Scientist: The target is the energy transducer TonB from Commensalibacter intestini: MRIERLILSQDGLILSLGGRPLNGISIEYPKAMIQAGKEGEVSLSCDIEETGVTSHCHITQSSGEKSFDAESLQYVRQAHYKPRLNHGVVEKEYARQYLFKFQKEQ

The starting antibody Fv, numbered sequentially along each chain, is: VH: EVQLVESGAEVVKPGASVKMSCKASGYTFTYYYMHWIKQTPGQGLEWIGAILPYNGDTSYTQKFKVKATLTSDKSSSTAYMQLSSLTSEDSAVYFCARGGGNLQTPFKYWGQGTSVTVSS VL: DIVMTQSPASLTVSLGQRATISCRASKSVILDGFSEVHWYQQRPGQPPKLLIYLAEFLQSGVPARFNGSGSGTDFTLNIHPVEEEDAATYYCQHVLELPLTFGSGTKLEIK

Backbone model:
């Protein structure tokens, strides 16, 4: 099981133990959550197909705020990752774990 | 800035084929699904299908599987749709739209549409 | 195929009032607690524009007078207060499974 972590500033930031998406996408701190002064964590899981696209993405632990959950889900759905290699052969990666942390920047 | 620029309007005869283009800029073309949508007079929208330029994988709505062929050219960042055996029912505006890395992502960027008129 | 049924087909609303547009899916479109429905606005002569994703979340740059709600099979787009620039056709779309399908559209006119 691989855990991907995200520590966000006011504009959002993803920290990935398995690498960043190839397509250079970014995540944003939802405006409603900035205005409410809220922080949160979202855990989710996706498969990574042999093409590098995500599939079967779902929330495994909600932040308690649907705005954080929705932003995290839309991020992984847009992402294109480097396909997993097993001794040089491309293969599907099952249930990659993600942790998104929405928190104010120090 | 992300832009999708579609090819110009087509007036064609029944039975012919037409191939339209959607040139993408402002993002990495190969990593995002390109969708094609038909809009008939009276403003109905129908999803035709999508292509992932990375590997050429396509998905189609069943009624369009024979009618439409989706291709792409990575070197020119251009997606193509060919419509075959045209009839008056194919007269429509055709949009390209960029999704995301998977098929469930909403269509945030749209081309301006290609008008196809099939006339006898 | 999932059928998305919109109502009404058209409506006319006075400036500053509320417009309410309904969309019904032929089966539940919930996946992991989110409704897999998006809303688009199409002004005359323009391509569609994304307004709402996952039934209720505003796309960046969309004014707060737009509000999406509903879950499962029944969805609503509300516009309040209606402004002149809101004259357009509105479409719902599901993305639960292939094929992706749109509602038939609702034309909003401002009087």
């Amino acid at each position: 099981m691989r855990i991907e972590r995200l520590i966000l500033s006011q504009d959002g930031l993803i920290l990935s133990l398995g690498g960043r998406p190839l397509n250079g996408i970014s995540i944003e701190y939802p405006k409603a959550m900035i205005q409410a002064g809220k922080e949160g964590e979202v855990s989710l899981s996706c498969d990574i197909e042999e093409t590098g696209v995500t599939s079967h993405c779902h929330i495994t632990q909600s932040s308690g705020e649907k705005s954080f959950d929705a932003e995290s889900l839309q991020y992984v759905r847009q992402a294109h990752y480097k396909p997993r290699l097993n001794h040089g052969v491309v293969e599907k990666e099952y249930a990659r774990q993600y942790l998104f942390k929405f928190q104010k920047e120090q | 800035e992300v832009q999708l620029v579609e090819s110009g309007a087509e007036v064609v005869k029944p039975g012919a084929s037409v191939k339209m283009s959607c040139k993408a800029s402002g993002y990495t073309f190969t990593y995002y699904y390109m969708h094609w949508i038909k809009q008939t007079p009276g403003q109905g929208l129908e999803w035709i299908g999508a292509i992932l330029p990375y590997n050429g994988d396509t998905s189609y709505t069943q009624k369009f599987k024979v009618k439409a062929t989706l291709t792409s050219d990575k070197s020119s960042s251009t997606a193509y749709m060919q419509l075959s055996s045209l009839t008056s029912e194919d007269s429509a505006v055709y949009f390209c739209a960029r999704g995301g890395g998977n098929l469930q992502t909403p269509f945030k960027y749209w081309g301006q549409g290609t008008s196809v008129t099939v006339s006898s | 195929d999932i059928v998305m049924t919109q109502s009404p087909a058209s409506l006319t609303v006075s400036l500053g009032q509320r417009a309410t547009i309904s969309c019904r899916a032929s089966k539940s479109v919930i996946l992991d607690g989110f409704s897999e429905v998006h809303w688009y606005q199409q002004r005359p002569g323009q391509p569609p524009k994304l307004l709402i994703y996952l039934a209720e979340f505003l796309q960046s740059g969309v004014p707060a007078r737009f509000n999406g709600s509903g879950s499962g099979t029944d969805f609503t787009l509300n516009i309040h207060p209606v402004e002149e620039e809101d004259a357009a056709t509105y479409y719902c779309q599901h993305v639960l499974e292939l094929p992706l399908t749109f509602g038939s559209g609702t034309k909003l006119e401002i009087k």

Colleague: Every structure and binding outcome here is a computed prediction, not a measurement.

Scientist: The first round changes G to Q at VH position 100 and D to I at VL position 32. The glycine grazes target R77 and Q78, and the aspartate rests against target H58. Does this compromise binding?

Colleague: Yes, predicted binding falls sharply. No reliable complex emerges, so neither mutation can be singled out.

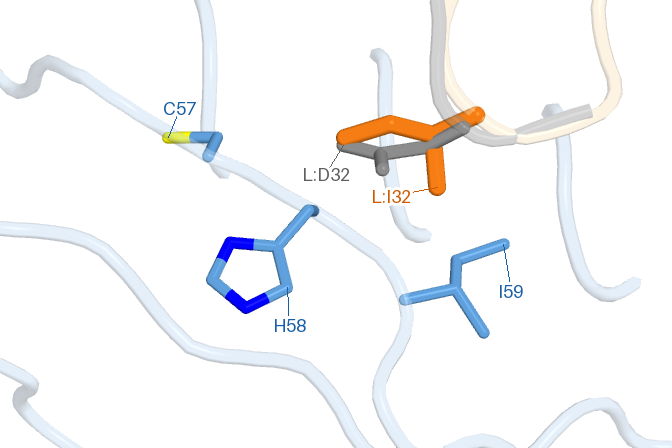
VL D to I at position 32 near target C57, H58 and I59, with the old side chain gray, the new orange and target residues blue. Each close-up shows one of several predicted models, with close polar atoms joined by dashes; some don't hold up in repeat predictions, and the text doesn't count them.

Scientist: Characterise Y to I at VH position 54 with K to D at VH position 108. The tyrosine contacts target T51 and H80, while the lysine has no lasting contact.

Colleague: Very favourable: predicted binding improves greatly, and this becomes the parent sequence. I54 keeps H80 and D108 brushes target Q78, although VH G101 loses a backbone hydrogen bond to target R77. A compact side chain may fit better, or the charge reversal may suit nearby R77; their contributions can't be separated.

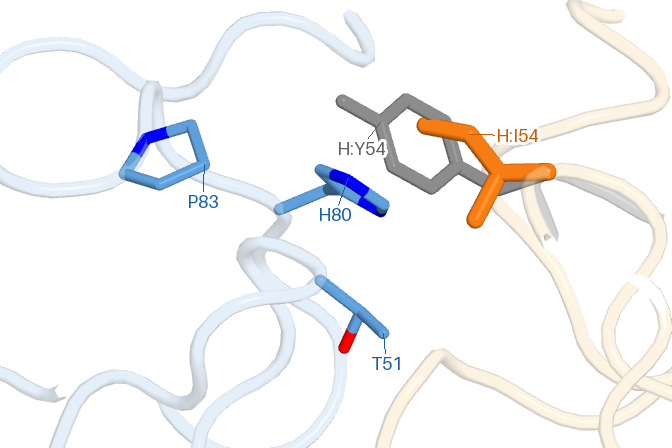
VH Y to I at position 54, with target T51, H80 and P83.

Scientist: Do D to F at VH position 57 and F to L at VL position 34 improve or spoil binding? D57 skims target T51, and F34 lies against the target's helical D69, A70 and L73.

Colleague: They're predicted to spoil it badly, so the parent stays. VH F57 finds no steady partner, and VL L34 contacts target K66 and A70. An exposed ring or altered helix packing could be responsible.

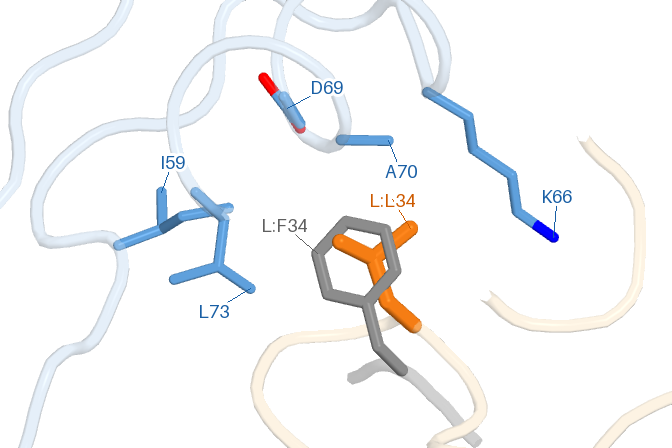
VL F to L at position 34, with target I59, K66, D69, A70 and L73.

Scientist: VH Y32 hydrogen-bonds to target N23, and VL framework Y53 meets target A70 and Q74. Do Y to N at VH position 32 and Y to K at VL position 53 weaken binding?

Colleague: Yes, in the model, and both are dropped. N32 hardly reaches N23, and K53 has no consistent contact. Losing either ring's broad surface could explain it.

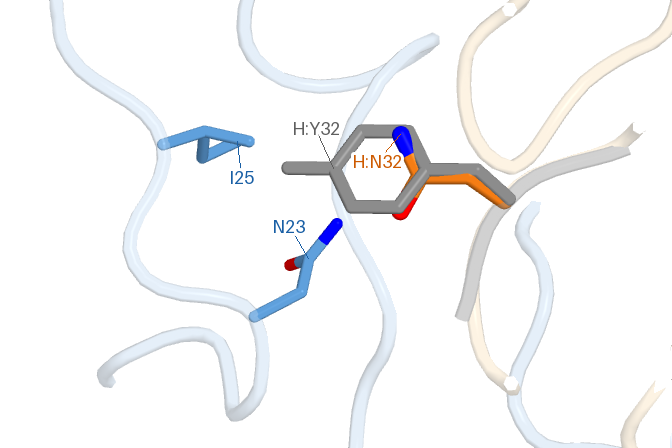
VH Y to N at position 32, with target N23 and I25.

Scientist: Characterise Y to H at VH position 32, again beside target N23, with F to T at VL position 57, whose ring covers target K66, S67 and A70.

Colleague: Very unfavourable: predicted binding suffers, and the parent stands. H32 preserves the N23 hydrogen bond, while T57 retains only A70. VH L52 also loses target T51, and VH N102 a hydrogen bond to target T54's backbone. The cause remains ambiguous.

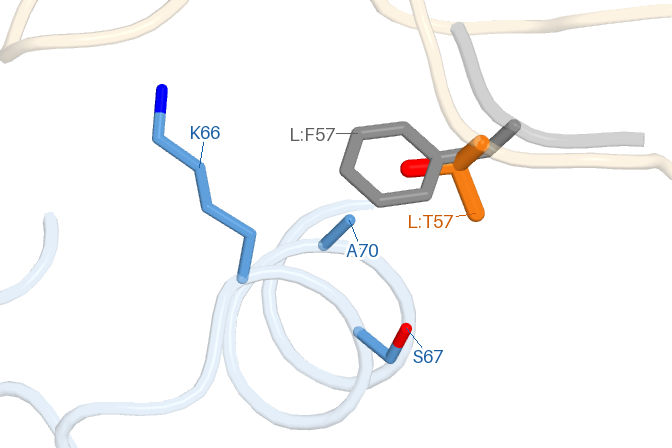
VL F to T at position 57, with target K66, S67 and A70.

Scientist: Does N to D at VH position 55, in CDR-H2 against target T51, help or hurt?

Colleague: It's predicted to hurt greatly and isn't kept. D55 still touches T51, so contacts don't explain the loss. Perhaps a negative charge is unwelcome here.

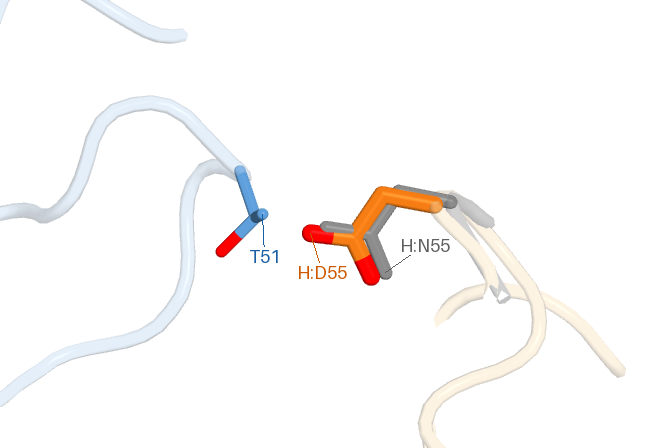
VH N to D at position 55, with target T51.

Scientist: Do Y to M at VH position 32 and N to R at VH position 55, the partners of target N23 and T51 respectively, compromise binding?

Colleague: Yes, severely by prediction, leaving the parent unchanged. The complex can't be placed reliably. Methionine lacks the hydroxyl and arginine adds bulk and charge, so either might matter.

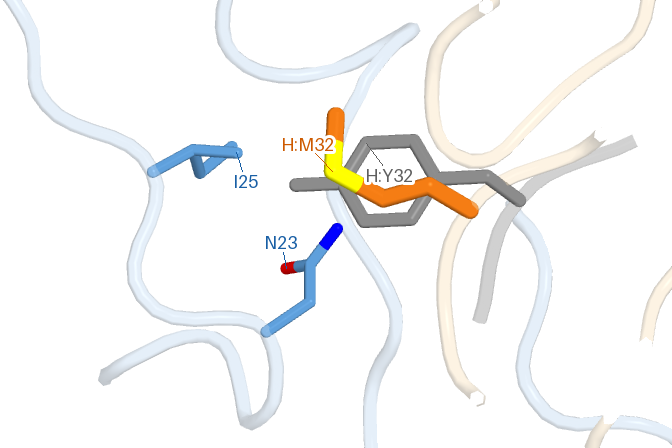
VH Y to M at position 32, with target N23 and I25.

Scientist: Characterise Y to F at VL position 53 with F to S at VL position 57. Y53 contacts target A70 and Q74; F57 contacts target K66, S67 and A70.

Colleague: Favourable: predicted binding improves, and both join the parent sequence. F53 keeps its contacts, suggesting the hydroxyl is dispensable. S57 only grazes A70, and VL E56 loses its salt bridge to K66. The contacts don't account for the gain, and neither mutation earns sole credit.

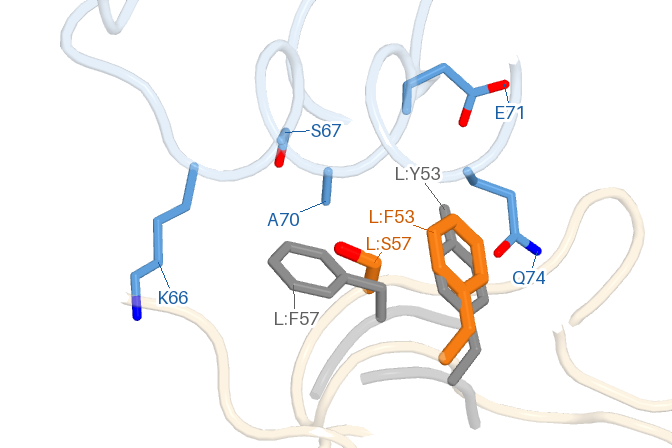
VL Y to F at position 53 and F to S at position 57, with target K66, S67, A70, E71 and Q74.

Scientist: On this parent, does N to D at VH position 55, still against target T51, improve or spoil binding?

Colleague: It's again predicted to spoil it badly and is discarded. The T51 contact persists, so the neutral amide itself seems to matter.

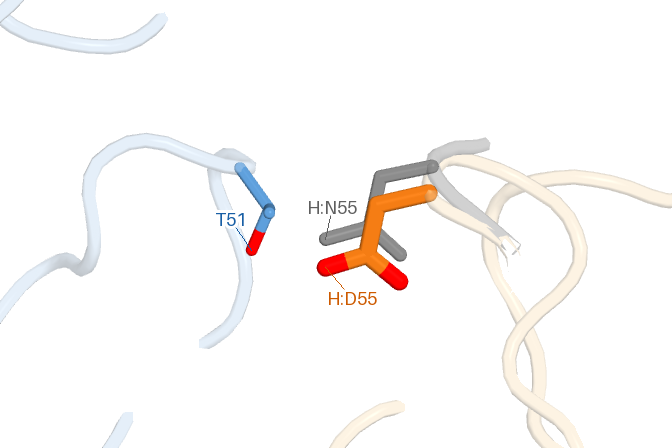
VH N to D at position 55, with target T51.

Scientist: Next come N to S at VH position 55, beside target T51, and N to S at VH position 102, which lies against target R77 with a hydrogen bond between their backbones. Is binding compromised?

Colleague: Yes, heavily in the model, so neither stays. S102 preserves both interactions, but S55 and VH I54 lose T51, and VH Y32's hydrogen bond shifts to target N23's backbone. A loosened hold on T51 is one possible cause.

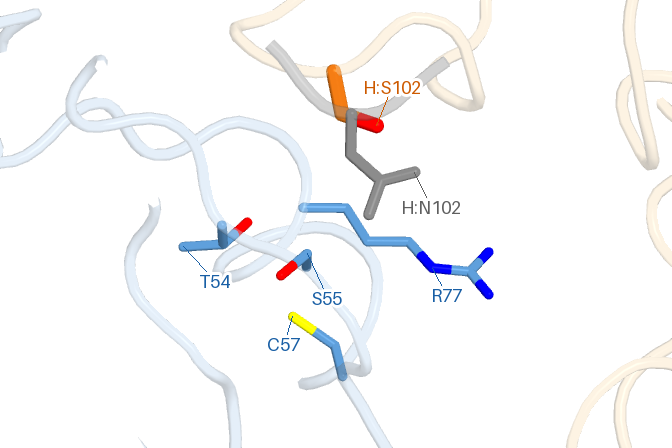
VH N to S at position 102, with target T54, S55, C57 and R77.

Scientist: Characterise G to D at VH position 101, in CDR-H3, which lightly touches target V53, R77 and Q78.

Colleague: Very unfavourable: predicted binding suffers, and glycine stays. No dependable binding arrangement appears. The loop may need glycine's flexibility or lack room for a side chain.

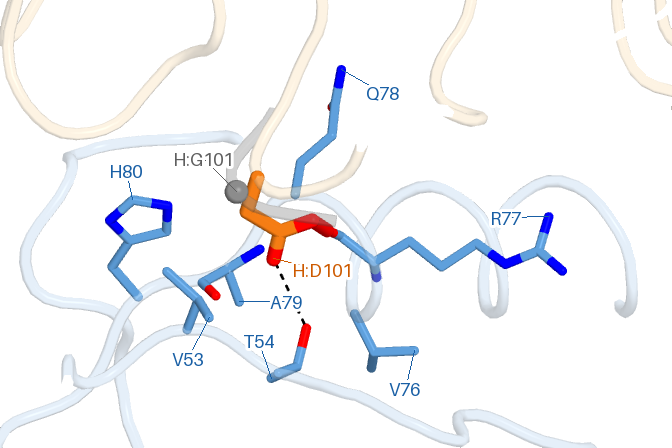
VH G to D at position 101, with target V53, R77, Q78 and H80.

Scientist: Do N to Y at VH position 102 and L to V at VL position 31 help or hurt? N102 holds target R77's backbone, while L31 just brushes that arginine.

Colleague: They're expected to hurt greatly and are dropped. The model can't settle on a complex. Tyrosine might crowd the site, but valine's part is unknown.

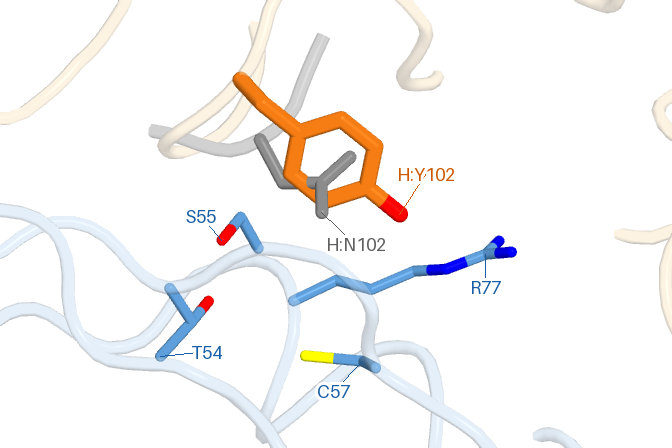
VH N to Y at position 102, with target T54, S55, C57 and R77.

Scientist: Does T to H at VH position 105, which sits against target R77 and Q78, compromise binding?

Colleague: Yes, the predicted loss is large, so threonine remains. Yet H105 adds target Q74 and a hydrogen bond to Q78, and VH G99 and G101 gain backbone hydrogen bonds. VH P106 loses Q74, hinting that the larger ring displaces the loop despite the extra contacts.

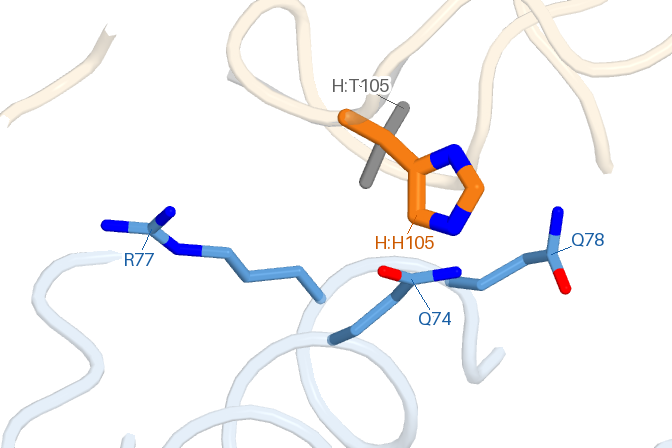
VH T to H at position 105, with target Q74, R77 and Q78.

Scientist: Characterise N to D at VH position 102 alone, at the backbone link to target R77.

Colleague: Very unfavourable: predicted binding suffers, and asparagine stays. D102 forms a salt bridge with R77, but the backbone hydrogen bond disappears, as does VH T105's contact with R77. The charge pair apparently can't compensate.

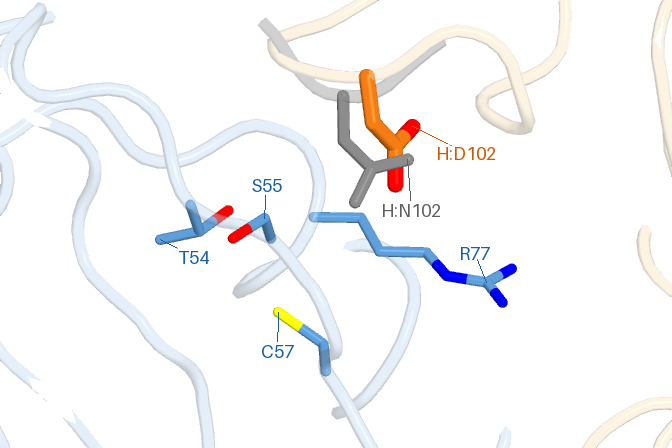
VH N to D at position 102, with target T54, S55, C57 and R77.

Scientist: Does F to L at VL position 34 alone improve or spoil binding? The ring still meets target D69, A70 and L73.

Colleague: It's predicted to improve it and is kept. L34 holds those contacts and adds target I59 and K66. VL D32 hydrogen-bonds to I59's backbone, VH Q104 hydrogen-bonds to target R77, and VL E56 regains its K66 salt bridge. Leucine may let the surfaces settle closer. Its earlier loss could reflect the accompanying VH mutation or the different parent.

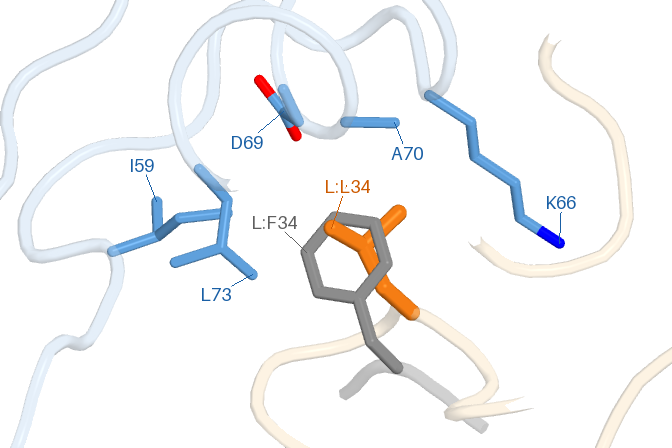
VL F to L at position 34, with target I59, K66, D69, A70 and L73.

Scientist: Which design is best overall?

Colleague: This one, predicted to bind far better than the start, with a confidently modelled interface. It carries VH I54 and D108 with VL L34, F53 and S57: VH: EVQLVESGAEVVKPGASVKMSCKASGYTFTYYYMHWIKQTPGQGLEWIGAILPINGDTSYTQKFKVKATLTSDKSSSTAYMQLSSLTSEDSAVYFCARGGGNLQTPFDYWGQGTSVTVSS VL: DIVMTQSPASLTVSLGQRATISCRASKSVILDGLSEVHWYQQRPGQPPKLLIFLAESLQSGVPARFNGSGSGTDFTLNIHPVEEEDAATYYCQHVLELPLTFGSGTKLEIK

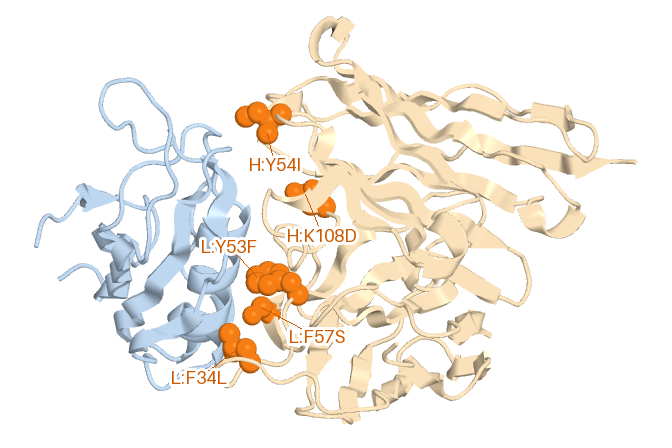
The final complex, with the target pale blue, the binder pale orange and mutated side chains as orange spheres.

Scientist: What does this target want from a binder?

Colleague: The predictions favour hydrophobic cover for the target helix around A70, L73 and Q74: leucine at VL positions 34 and 54 and phenylalanine at VL position 53. Acidic VL E36 and E56 pair with target R77 and K66. CDR-H3 holds R77 and Q78 through VH N102, Q104 and T105. VH Y31 and Y32 cover target N23, while VH L52, I54 and N55 meet target T51.

They disfavour aspartate at VH positions 55, 101 and 102, and histidine at VH position 105. Replacing VH Y32 also fares poorly, though always alongside another mutation. An added salt bridge or hydrogen bond seems a poor trade if it disturbs CDR-H3's fit.